Interviewer: A tryptophan in a helix near the end of the chain stands out at this site. The target is the antitoxin Xre/MbcA/ParS-like toxin-binding domain-containing protein from Rothia, with this sequence: MCHTIDCKDAHAQAVIDQLVAEFTRDLESLPADFLASIDDIEDVKSRMRSLVARASVKGYGDLIGPVYDLDNTMKLLKVTSRAAISKQVKHHKLLRLTIENSESIFPVFQFEGRAVRGDIQQVLRAFGDADSFAVAQWFNTPLDGVTPLDLLDQGRLDTVLTEARALATGWQTV

The starting design is a 72-residue minibinder: MKVRIRFEVDGKVVTVNPEDKSYDIRVAEFNGKYHGNIVYRSPSGKRYFIAFVFLPDQKEVSAKALPFGFRR

Backbone model:
């Protein structure tokens, strides 16, 4: 019985039930041979979790979107040491935000399956040592209704790189 | 919150209250601080991205306005 501040209301539960039922039917309609051909179920699960996380963004998450903590990021990337994560961040292969108490959070938008998107890695290299919170916000900030992430999803990497390089130059020279 | 976001564009200082809805401003509380950005259109039509962070009781914060799109 739901009767605390953590409980969903009846409408929210009905929406969840409808989505789950429809998704289940869609999965059941897939060819059994296709389902049997999935060799890395954890990769598929990670892609699904990223989609749900992006769809659920609200409030302050509108600036940078949803985030994973360090443990989830390590599991996602199949990395067993914090040093390996720090090395990827230092080499601009992974975007990390450091918050109070030395906690690390990682914007979900950079992940596709169990890897950091290659196009995002190129943009991170263009920014270099620019402030990570500013970079994370920039990826998610619309200009005329279109964000840099939208442009990347449309295959417009060169456009995004041109803008990132201009920002990085400005942040570094002054 | 009554903070003033202060930045320079073309040698002139612009001051914006983050609650001023005439500007394209996004602000949210995150990790005990307020983070945000402004997409500012100058009188010449150029666009700038201003990222800032401030503490809840801060009265003014200076931020850098950088070209959004083509650099000049």
């Amino acid at each position: 019985m739901c009767h605390t501040i953590d409980c969903k209301d009846a409408h929210a539960q009905a929406v969840i039930d409808q989505l789950v039922a429809e998704f289940t039917r869609d999965l059941e309609s897939l060819p059994a041979d296709f389902l049997a051909s999935i060799d890395d179920i954890e990769d598929v699960k990670s892609r699904m979790r990223s989609l749900v996380a992006r769809a659920s963004v609200k409030g302050y998450g509108d600036l940078i979107g949803p985030v994973y903590d360090l443990d989830n990021t390590m599991k996602l990337l199949k990395v067993t040491s914090r040093a390996a994560i720090s090395k990827q961040v230092k080499h601009h292969k992974l975007l990390r935000l450091t918050i109070e108490n030395s906690e690390s959070i990682f914007p979900v938008f950079q992940f596709e399956g169990r890897a950091v998107r290659g196009d995002i890695q190129q943009v991170l290299r263009a920014f270099g040592d620019a402030d990570s919170f500013a970079v994370a916000q920039w990826f998610n900030t619309p200009l005329d209704g279109v964000t840099p992430l939208d442009l990347l999803d449309q295959g417009r990497l060169d456009t995004v790189l041109t803008e990132a390089r201009a920002l990085a130059t400005g942040w570094q020279t002054v | 919150m009554k903070v003033r976001i202060r930045f320079e564009v073309d040698g002139k200082v612009v001051t914006v209250n983050p609650e001023d809805k005439s500007y394209d401003i996004r602000v949210a509380e995150f990790n005990g601080k307020y983070h945000g950005n402004i997409v500012y259109r100058s009188p010449s039509g150029k666009r700038y991205f201003i990222a800032f962070v401030f503490l809840p009781d801060q009265k003014e914060v200076s931020a850098k306005a950088l070209p959004f799109g083509f650099r000049r």

How do they meet?

Designer: That tryptophan, target W171, touches binder F49 and L66. The binder's strands also cover target Y60, L63, F133 and Q137. All the structures and shifts in binding here are computed, and none is measured. Each round alters the parent sequence, meaning the best design so far.

Interviewer: The first mutation is G69P, at a loop glycine that grazes target E163. What happens?

Designer: Predicted binding is reduced, and the binder has no reliable placement. Proline restricts the backbone and lacks an amide hydrogen, either of which may trouble this loop. The glycine stays.

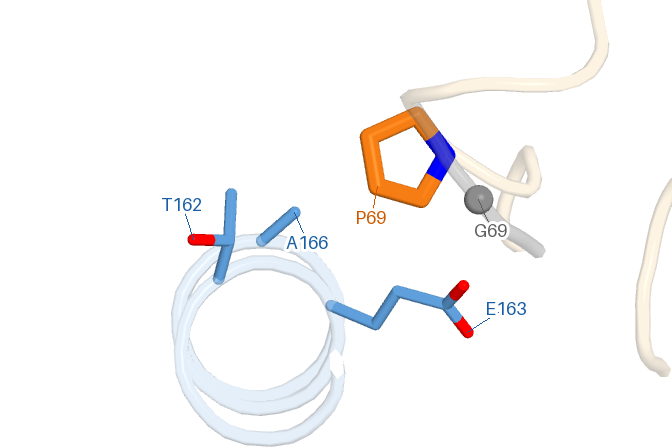
G69P is shown near target T162, E163 and A166, with the old side chain gray, the new one orange and target residues blue. In every panel, a dashed line is a polar contact in that particular model; the description keeps to bonds found in a majority of the models.

Interviewer: What about K64W, where the loop lysine rests against target V174?

Designer: It is expected to reduce affinity, so it is dropped. The pose is uncertain, but a rigid indole may fit the target's tail less easily than a flexible lysine.

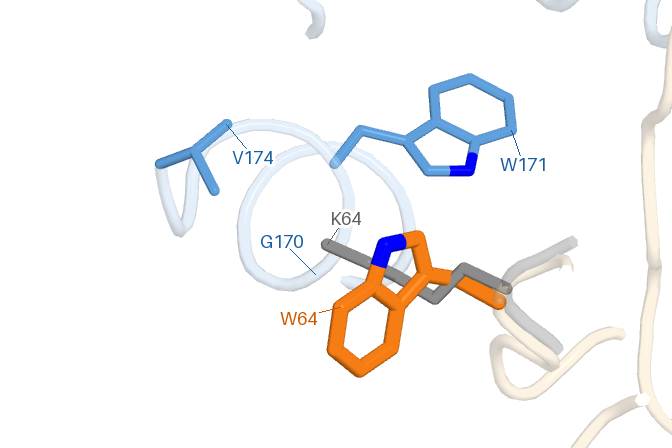
K64W is shown with target G170, W171 and V174.

Interviewer: E29W replaces a glutamate on the third strand that brushes target Y60. How does it fare?

Designer: Predicted binding is improved, and W29 enters the parent sequence. It only skims target S56 and V57. Binder N31 gains a hydrogen bond to the backbone of target T98, while binder R26 loses its bonds to target D62, N140 and T141. Such light contact hardly explains the gain, though removing a charge or shifting the pose may help.

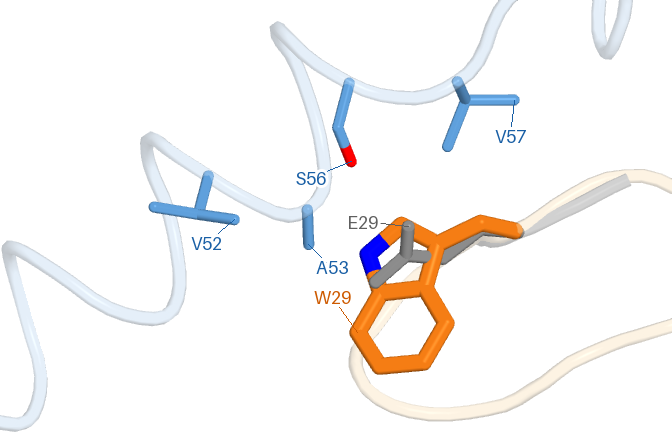
E29W is shown with target V52, A53, S56 and V57, the old binder laid onto the new pose.

Interviewer: R26Y and R47F come together. R26 lies against target L63, while R47 touches target L143 and forms a salt bridge with D144. What follows?

Designer: This is expected to be a far weaker binder, and both arginines stay. No dependable pose emerges. Phenylalanine cannot form that salt bridge, but this round cannot divide the blame.

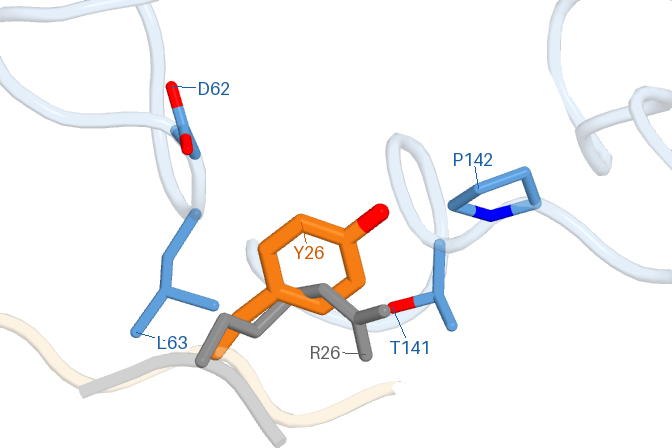
R26Y is shown with target D62, L63, T141 and P142.

Interviewer: And L55S, at a loop leucine with no lasting target contact?

Designer: It is expected to enhance affinity and is carried forward. The serine makes no consistent contact either, so the contacts leave the gain unexplained.

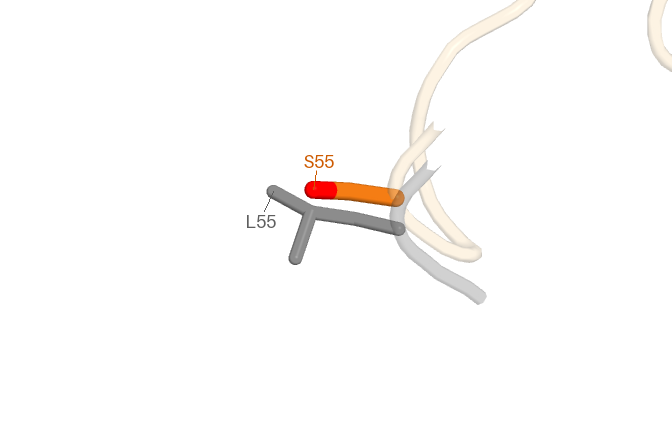
L55S is shown with no target residue close enough to draw.

Interviewer: What of F30N with R47M? F30 sits among target Y60, L97, I99 and F133, and R47 still meets target L143 and D144.

Designer: Predicted binding is much weaker, and neither is kept. N30 only grazes target Y60 and I99, and M47 retains target L143 without the salt bridge. Binder N31 also loses a hydrogen bond to the backbone of target E100. Lost aromatic packing and lost charge pairing could both contribute.

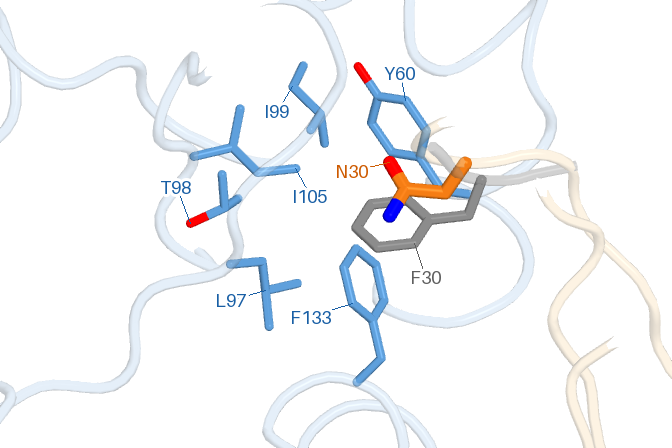
F30N is shown with target Y60, L97, T98, I99, I105 and F133.

Interviewer: Next are A28V and G36I. A28 nestles against target G59 and L63, and G36, on the fourth strand, lightly touches target L63 and Q137.

Designer: The pair is expected to reduce affinity sharply and is discarded. The binder cannot be placed with confidence, perhaps because branched side chains need more room than the sheet has against the target.

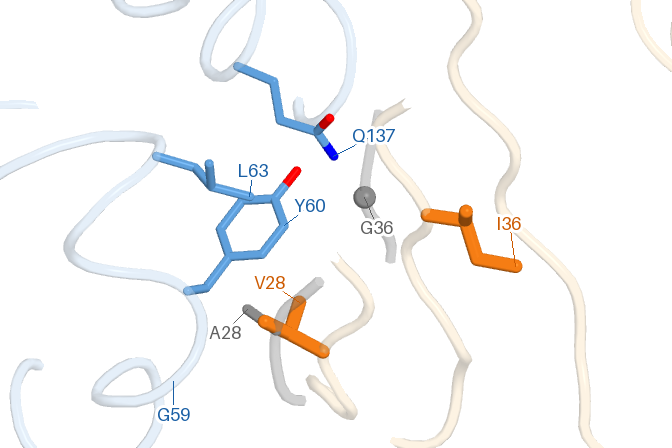
A28V and G36I are shown with target G59, Y60, L63 and Q137.

Interviewer: How about A28W and G36H, replacing the same two residues beside target L63?

Designer: Predicted binding is again greatly reduced, with no trustworthy pose, and the parent sequence stands. Rings fail here as branched chains do, which suggests crowding at one or both positions.

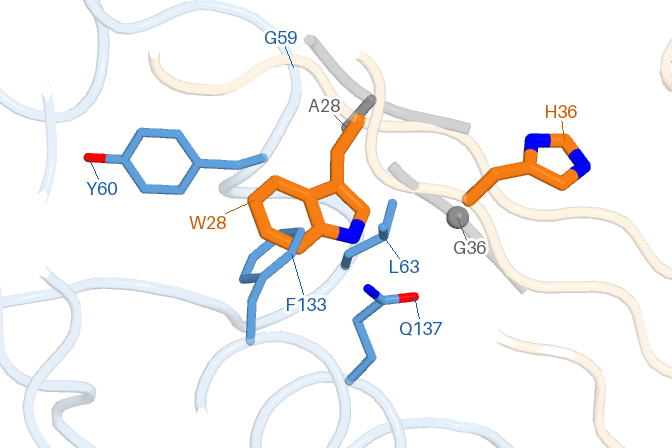
A28W and G36H are shown with target G59, Y60, L63, F133 and Q137, the variant laid onto the earlier design's pose.

Interviewer: N31D changes a loop asparagine that touches target I99 and hydrogen-bonds to the backbone of E100. What is the prediction?

Designer: Weaker predicted binding, so N31 remains. The aspartate keeps those contacts, and its backbone adds a hydrogen bond to target S56. However, its negative charge sits near target E100, and repulsion probably outweighs the additions.

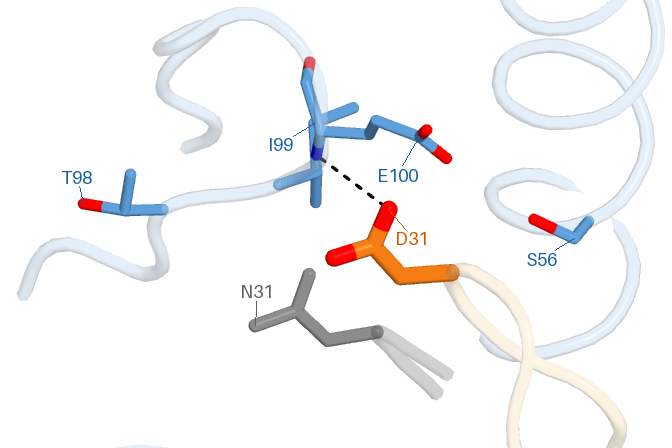
N31D is shown with target S56, T98, I99 and E100.

Interviewer: Now take H35Q with L66I. H35, on the fourth strand, leans on target F133, and L66, in a loop, covers target L167, G170 and W171.

Designer: This is expected to be a stronger binder, and both mutations join the parent sequence. Q35 keeps target F133, and I66 keeps target L167 and G170. Binder W29 now reaches target R54, and binder Y34 hydrogen-bonds to the backbone of target S50, though some packing is lost elsewhere. The binder may settle better overall, but neither mutation can be credited alone.

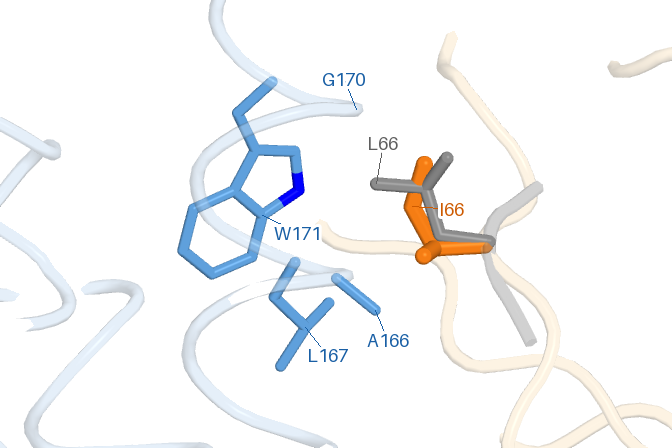
L66I is shown with target A166, L167, G170 and W171, the old binder laid onto the new pose.

Interviewer: What does I66Y do at that same spot against target L167 and G170?

Designer: Predicted binding is far weaker, so isoleucine stays. The tyrosine touches target L167 and W171 but leaves G170, and binder K64 loses a hydrogen bond to the backbone of target T173. A glycine in a helix offers a shallow surface, and the larger ring may seat poorly there and displace the loop.

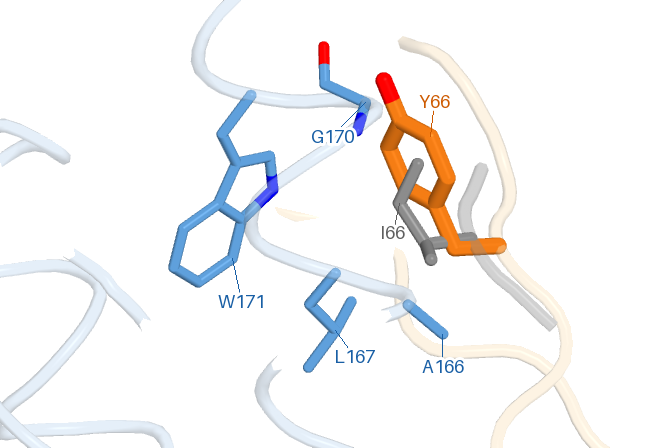
I66Y is shown with target A166, L167, G170 and W171.

Interviewer: And R26S? That arginine now lies against target L63 and T141.

Designer: It is expected to reduce affinity and is not kept. Serine retains only target L63, and binder Y34 trades its bonds to the target's S50 and R54 backbones for one to S56. The arginine's reach or charge may help position the sheet.

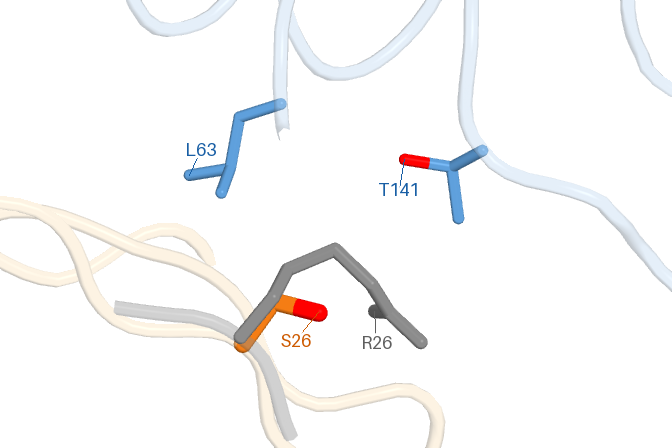
R26S is shown with target L63 and T141.

Interviewer: G69S changes a glycine whose backbone now hydrogen-bonds to target E163. What results?

Designer: Predicted binding is stronger, and S69 joins the parent sequence. The backbone bond survives, and the hydroxyl adds its own bond to target E163. Binder F70 gains packing with target V146, and binder Y34 shifts its hydrogen bonds to target A53 and S56. A small donor plausibly suits the carboxylate, offering what proline cannot.

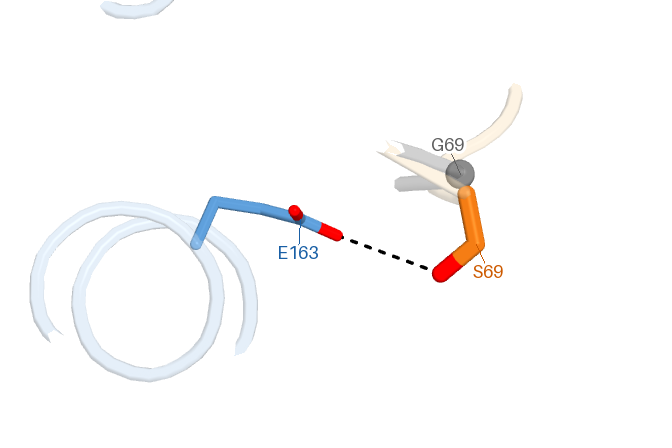
G69S is shown with target E163.

Interviewer: What about R26Y alone, with the arginine resting on target L63?

Designer: That is expected to be a much weaker binder, so R26 remains. Tyrosine also touches target L63, but binder Y34 loses its bonds to target A53 and S56. The ring may shift the sheet, although the local contact does not explain so large a loss.

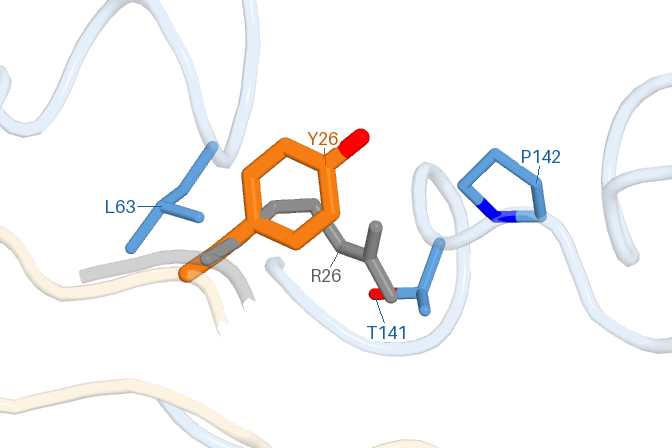
R26Y is shown with target L63, T141 and P142.

Interviewer: G36Q comes with I66V. G36 skims target L63 and Q137, while I66 now contacts target L167, G170 and W171. How do they do?

Designer: Together they are expected to reduce affinity greatly, and both are dropped. No pose is reliable. Glutamine may crowd the interface and valine may underfill its patch, but their effects cannot be separated.

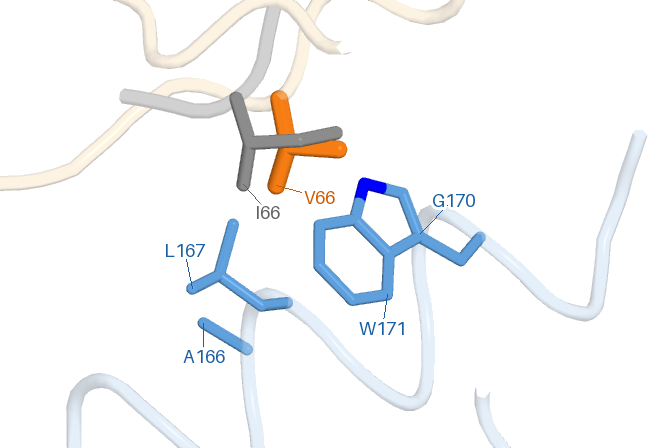
I66V is shown with target A166, L167, G170 and W171.

Interviewer: Consider F68K and R72I in the binder's tail. F68 touches target L143, while R72 hydrogen-bonds to the backbone of target D144 and lies along G145 and V146.

Designer: Predicted binding is much reduced, and the parent sequence stands. K68 keeps target L143 and forms a salt bridge with E163, while I72 retains only target V146. The new bridge apparently cannot make up for losing the aromatic ring, the arginine's contacts, or both.

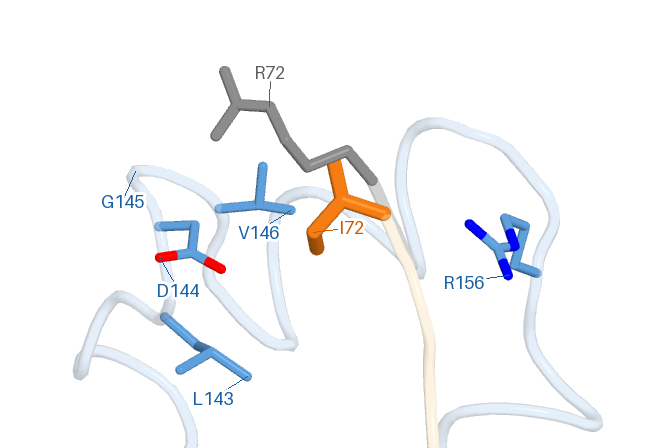
R72I is shown with target L143, D144, G145, V146 and R156.

Interviewer: What happens with W29K, where the tryptophan now lies on target A53 and R54?

Designer: Predicted binding is weaker, so W29 is retained. Lysine merely brushes target K58, and binder V27 and Y34 lose contact with target V57 and A53, respectively. Since tryptophan outdoes both glutamate and lysine, a broad ring seems more useful here than either charge.

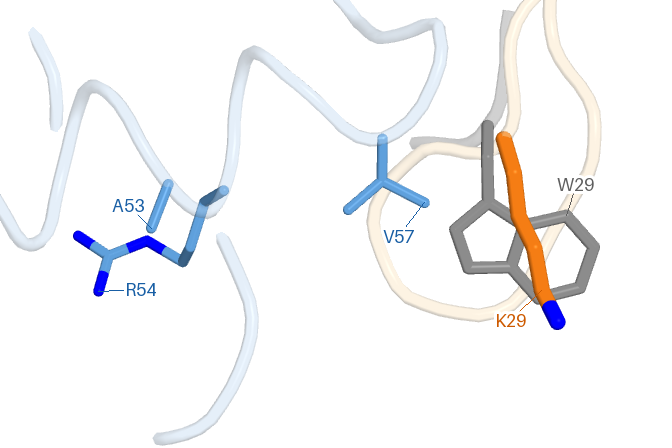
W29K is shown with target A53, R54 and V57.

Interviewer: And G36I by itself, at the glycine grazing target L63 and Q137?

Designer: It is expected to reduce affinity severely and is rejected. The binder again finds no convincing placement. Isolated this way, the mutation supports the inference that the sheet needs glycine here to approach the target closely.

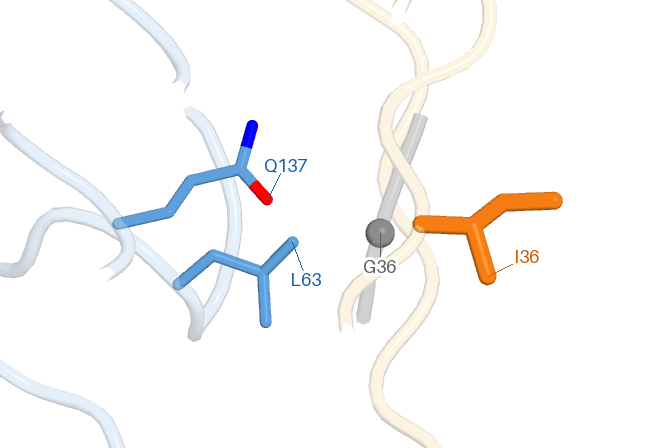
G36I is shown with target L63 and Q137.

Interviewer: Which design comes out best?

Designer: The one carrying E29W, H35Q, L55S, L66I and G69S. Its predicted binding is far stronger than the starting design's, and its interface is modelled with confidence. Its sequence is: MKVRIRFEVDGKVVTVNPEDKSYDIRVAWFNGKYQGNIVYRSPSGKRYFIAFVFSPDQKEVSAKAIPFSFRR

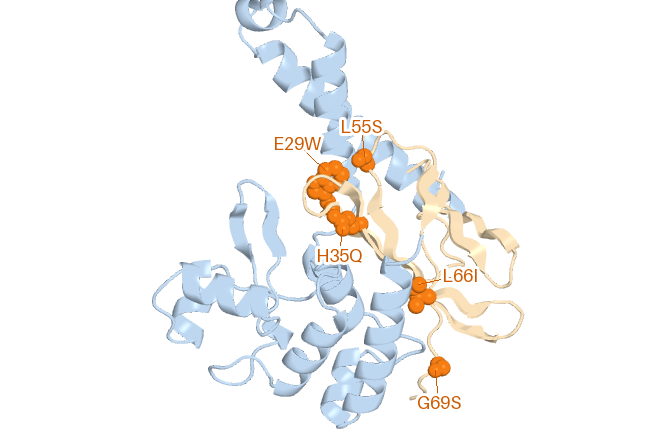
The whole final complex is shown with the target pale blue, the binder pale orange and the side chains that differ from the start as orange spheres.

Interviewer: So what does this target want from a binder?

Designer: The predictions favor a close-lying sheet with aromatic side chains over the nonpolar patches. Binder F30 sits among target Y60, L97, I99 and F133, and binder W29 covers target A53 and R54. Binder F49 meets target W138, L143 and W171, though no round tests it. The sheet also favors arginine at 26, glycine at 36 and possibly a small residue at 28, which is only ever changed alongside 36.

In the binder's tail, they favor lysine at 64 by the target's end, a medium aliphatic residue at 66 over target L167 and G170, and serine at 69 for target E163. Binder R47, F68 and R72 engage the target's loop around L143 and D144 and seem worth keeping, although that evidence comes from paired mutations, as it does for binder Q35. Serine at binder position 55 is favored for no evident reason.

They argue against bulk at binder position 36, tyrosine at 26 or 66, tryptophan at 64, proline at 69, and a negative charge beside target E100.